Researcher: A phenylalanine on one of the target's helices lies against the CDR3 loop of our starting nanobody. The target is an ELMO domain-containing protein from asterids, possibly a single domain of it.

Target sequence: MDVSYDSTNSEHQAALRALWDSAFPGEELHDLISEQWKEMGWQGKDPSTDFRGGGFISLENLLYFSKNYPKSFQDLLLKREGNRSMWEYPFAVAGVNITFMLIQMLDLEAVKPQRLVGATFLKFLADNESAFDLLYCIAFKLMDHQWLSMRASYMDFNTVMKATRRQLEKELVLEDVKRLEDLPSYSLLIHY

Starting nanobody: QVQLQESGGGLVQAGGSLRLSCAASGTTVSDNAMGWYRQAPGKERELVASITIDGSTIYADSVKGRFTISRDNAKNTVYLQMNSLKPEDTAVYYCAVSRTGSMMAENVIQYWGQGTQVTVSS

Modeller: All structures and binding outcomes here are predictions from modelled complexes, not measurements. Numbering runs sequentially along each chain, without an antibody scheme. Each step changes the reference, our best design so far.

Researcher: Take Thr100Tyr in CDR3, where threonine rests on the target's Asp50 and Phe100. Is the predicted effect on affinity positive, negative or null?

Modeller: Strongly negative. No reliable bound structure emerges, perhaps because the ring cannot fit there.

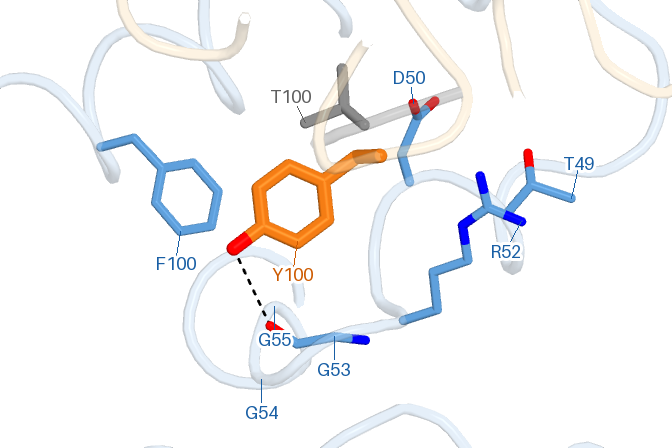
Thr100Tyr near the target's Asp50 and Phe100, with the old side chain gray, the new one orange and target residues blue. Only one of the repeated predictions is pictured each time, with dashes for its possible hydrogen bonds; the text goes by what most predictions agree on, which may be fewer bonds.

Researcher: In Glu106Tyr, the CDR3 glutamate lies against the target's Asn158 and hydrogen-bonds to it through its backbone. Is the modelled binding tighter or looser?

Modeller: Neither, so the reference stays. Tyrosine keeps those contacts and reaches the target's Lys162, but its neighbours lose hydrogen bonds to target Asn97, possibly cancelling any gain.

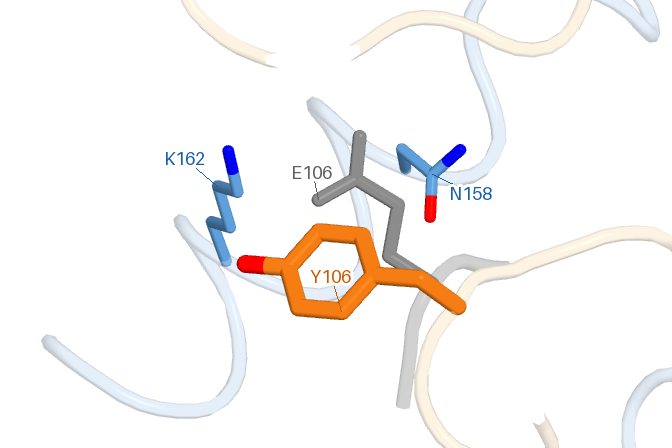
Glu106Tyr beside the target's Asn158 and Lys162.

Researcher: Next door is Asn107Phe. Asparagine touches the target's Met101 and hydrogen-bonds to its Asn97 backbone and Gln104. How does the variant stack up in predicted binding?

Modeller: Ahead, and it becomes the reference. The Asn97 bond goes and the backbone bond to Gln104 stays, while the ring meets the target's Phe100, Met101, Gln104 and Met161. This largely greasy patch probably suits an aromatic better than an amide.

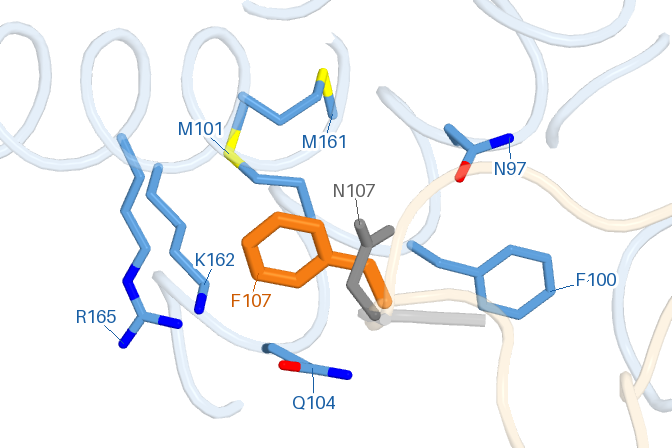
Asn107Phe among the target's Phe100, Met101, Gln104 and Met161.

Researcher: In Val108Ile, the CDR3 valine sits against the target's Asn97 and Phe100. True or false: predicted binding falls below the reference?

Modeller: True, so we keep valine. Isoleucine touches the same residues, but the binder's Phe107 loses contact with Phe100. The extra bulk may displace the loop.

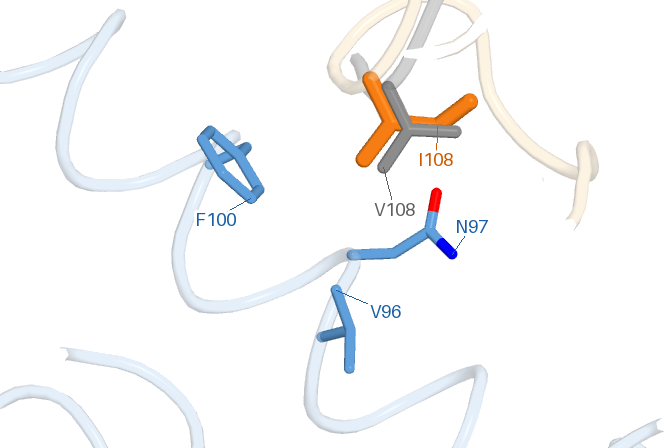
Val108Ile beside the target's Asn97 and Phe100.

Researcher: Consider Phe107Trp/Val108Tyr, replacing the ring on the target's methionines and the valine on its Asn97 and Phe100. What is the computed effect on affinity?

Modeller: Strongly negative, with no dependable pose. Adjacent large rings may overcrowd the site, though neither can be blamed alone.

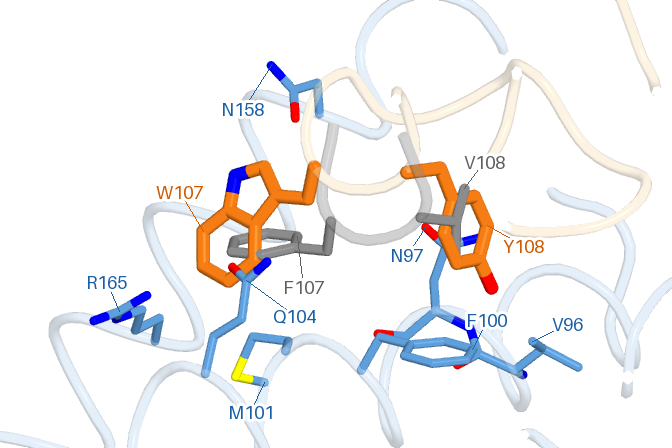
Phe107Trp/Val108Tyr near the target's Asn97, Phe100 and Met101.

Researcher: Ala105Asn/Val108Glu replaces that valine and a CDR3 alanine, which touches the target's Phe157 and Asn158 and bonds to Asn97 through its backbone. Tighter or looser in the model?

Modeller: Looser, so both are dropped. Each new residue hydrogen-bonds to Asn97, but position 108 loses the target's Phe100. A charge beside that ring may be costly, although the changes aren't separated.

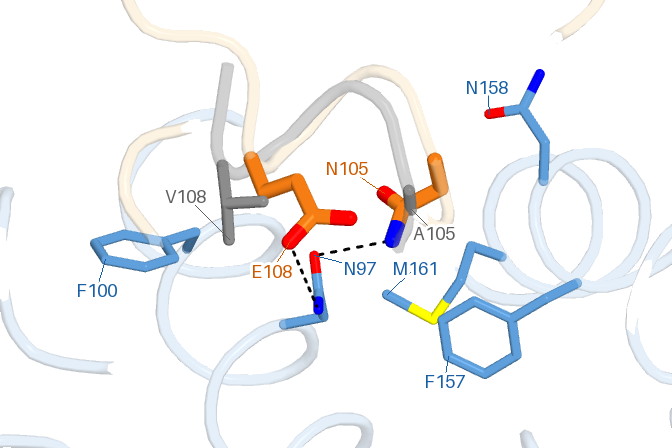
Ala105Asn/Val108Glu around the target's Asn97, Phe100 and Phe157.

Researcher: How does Ala105Ser, at that same alanine, compare in predicted binding?

Modeller: It comes out ahead and is carried forward. Serine keeps alanine's contacts, adds a side-chain hydrogen bond to the target's Asn97 and touches its Met161. The hydroxyl seems to supply a polar partner with little extra bulk.

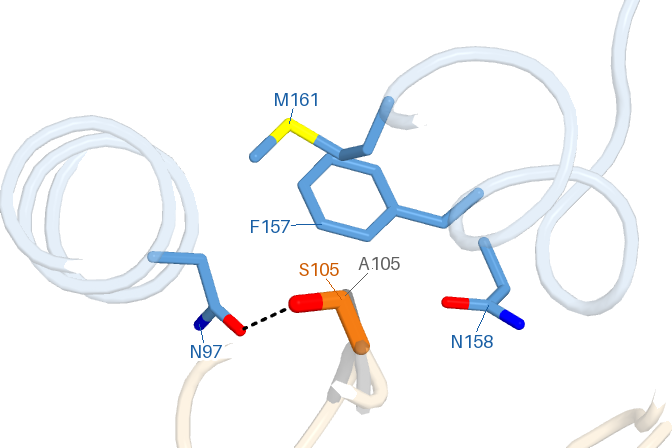
Ala105Ser among the target's Asn97, Phe157, Asn158 and Met161.

Researcher: In Tyr59Ala/Phe107Trp, the CDR2 tyrosine has no lasting target contact, while Phe107 now touches the target's Met101, Gln104, Met161, Lys162 and Arg165. True or false: modelled binding weakens?

Modeller: True, and neither is kept. Alanine makes no steady contact either, while tryptophan covers a similar patch, gaining the target's Phe100 and losing Arg165. The larger ring may fit poorly, or Tyr59 may support the nanobody's fold.

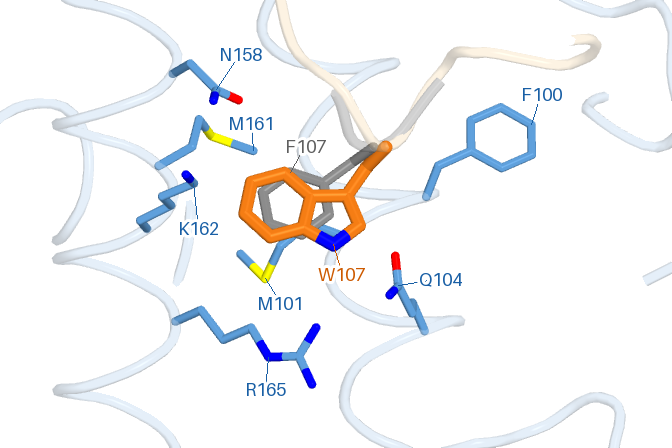
Phe107Trp near the target's Phe100, Met101, Met161 and Arg165.

Researcher: Phe107Ile puts a branched side chain on that same patch. Positive, negative or null for predicted affinity?

Modeller: Negative, so phenylalanine stays. Isoleucine touches the target's Phe100, Met101 and Gln104 but misses Met161, Lys162 and Arg165, and the binder's Glu106 loses a salt bridge to Lys162. It is probably too short to span both helices.

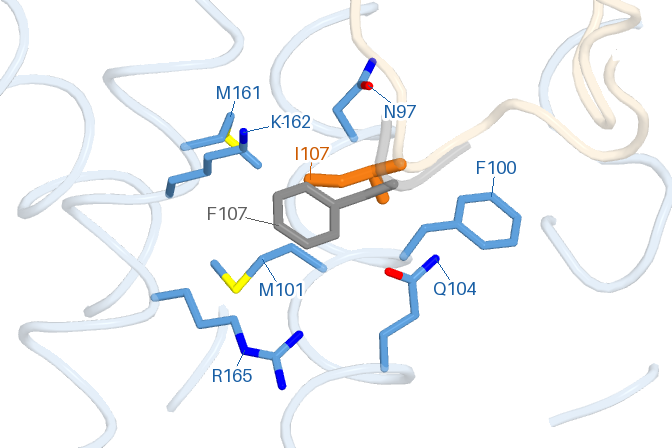
Phe107Ile with the target's Met101, Gln104, Met161 and Lys162.

Researcher: In Ile58Asn/Val108Ala, the CDR2 isoleucine leans on the target's Tyr154, and the valine on its Asn97 and Phe100. Is binding expected to be tighter or looser?

Modeller: Tighter, and both enter the reference. Asn58 touches Tyr154 and the adjacent Met155, while Ala108 keeps only Asn97. The binder's Arg45 and Arg99 gain backbone hydrogen bonds to target Lys162 and Arg52, respectively. A smaller residue at 108 may let the nanobody settle differently, but the credit belongs to the pair.

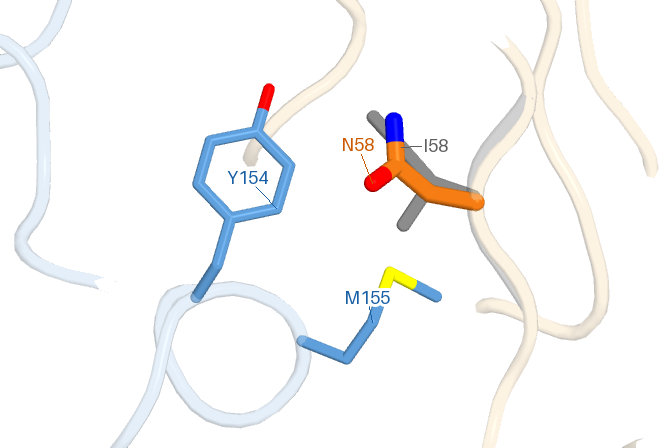
Ile58Asn beside the target's Tyr154 and Met155, with the old binder laid onto the new pose.

Researcher: In Gly101Thr, the CDR3 glycine bonds through its backbone to the target's Asp50. Where does the variant stand in computed binding?

Modeller: Behind, so glycine remains. Threonine adds contacts with the target's Thr49 and Asp50, including a hydrogen bond, yet the binder's Ser102 loses its bond to target Gln43. The loop may need glycine's flexibility.

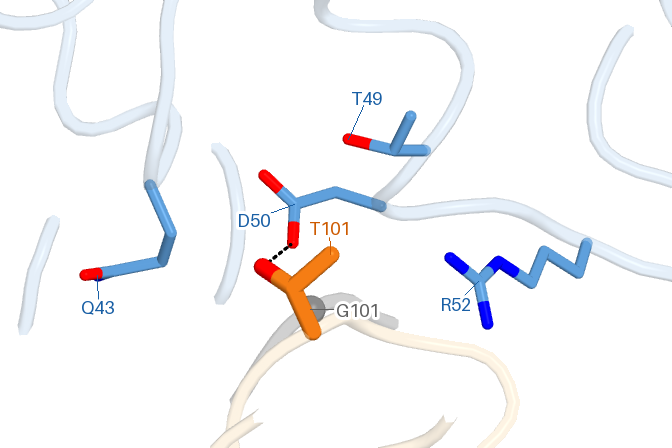
Gly101Thr near the target's Gln43, Thr49 and Asp50.

Researcher: Ile109Val trims a CDR3 residue with no steady target contact. True or false: predicted binding drops?

Modeller: False; it improves, and this becomes the reference. Valine makes no steady contact either, so the interface doesn't explain the gain.

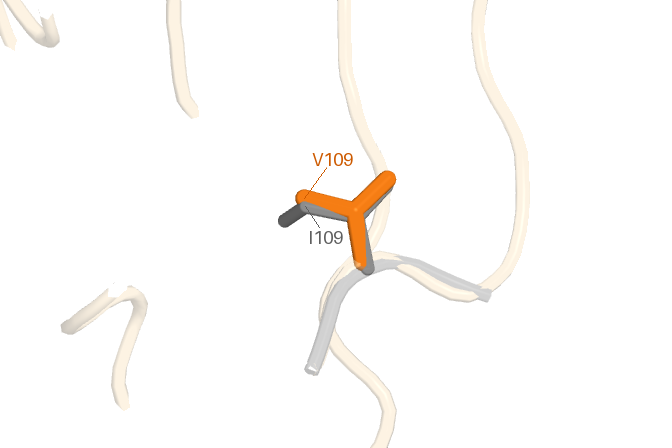
Ile109Val, with no target residue close enough to be drawn.

Researcher: In Asp31Glu/Ser105Trp, the CDR1 aspartate's backbone bonds to the target's Arg52. The serine bonds to target Asn97 and touches Phe157 and Asn158. What is the predicted effect?

Modeller: Strongly negative, so both are discarded. Glu31 keeps the backbone bond. Trp105 reaches the target's Pro90 but loses the Asn97 hydrogen bond, and the new bonds from binder Arg45 and Arg99 vanish. Tryptophan's bulk is the likelier cause, though it isn't isolated.

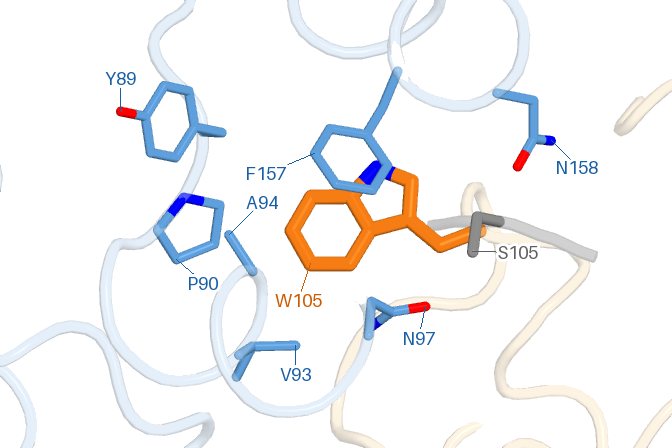
Ser105Trp among the target's Pro90, Asn97 and Phe157.

Researcher: Phe107Arg replaces the ring lying on the target's Met101, Met161, Lys162 and Arg165. Tighter or looser, as modelled?

Modeller: Far looser, without a trustworthy pose, so the reference holds. A positive charge probably suits neither the methionines nor their basic neighbours.

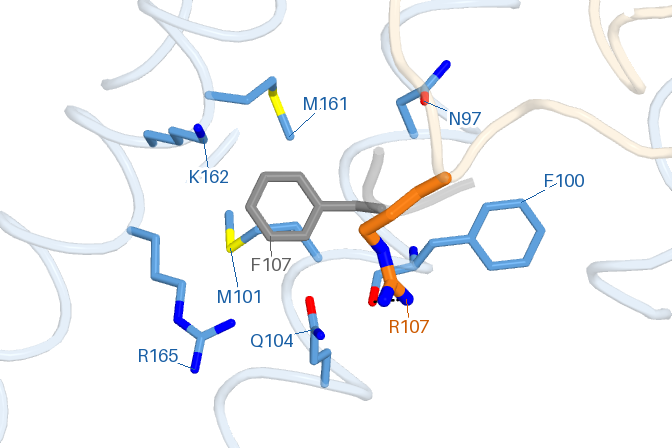
Phe107Arg near the target's Met101, Met161, Lys162 and Arg165.

Researcher: Tyr59Phe removes the hydroxyl from a CDR2 residue that now just grazes the target's Met155. How does its predicted binding compare?

Modeller: Roughly level, so tyrosine stays. Phenylalanine also only brushes Met155, suggesting the hydroxyl matters little.

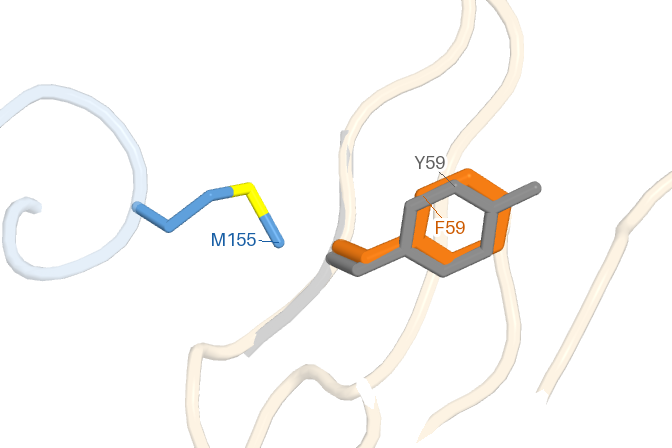
Tyr59Phe beside the target's Met155.

Researcher: Which design is best overall?

Modeller: The one with Ile58Asn/Ala105Ser/Asn107Phe/Val108Ala/Ile109Val. It is predicted to bind far better than the start, with a confidently modelled interface.

Final nanobody: QVQLQESGGGLVQAGGSLRLSCAASGTTVSDNAMGWYRQAPGKERELVASITIDGSTNYADSVKGRFTISRDNAKNTVYLQMNSLKPEDTAVYYCAVSRTGSMMSEFAVQYWGQGTQVTVSS

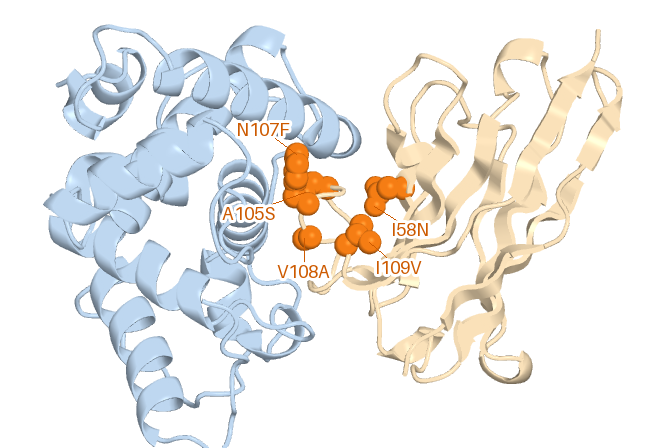
The whole final complex, with the target pale blue, the binder pale orange and side chains that differ from the start as orange spheres.

Researcher: What does this target want from a binder?

Modeller: The predictions favor a CDR3 with phenylalanine at 107, spanning the target's Met101 and Met161, and a small polar serine at 105, bonding to target Asn97. They favor compact Thr100 and Gly101 in the binder beside target Asp50, alanine at 108 together with asparagine at 58, and valine at 109.

The binder's Met104, never varied, supplies hydrophobic contact with the target's Pro90, Tyr154 and Phe157. Its framework Leu47 rests on target Met155, and its Glu44 and Glu106 pair with target Lys162, though tyrosine at 106 does about as well when tried.

The predictions disfavor extra bulk at binder positions 100, 101 and 108, probably large side chains at 105, and isoleucine or especially arginine at 107. Added contacts alone are a poor guide, since they can cost neighbouring residues their own.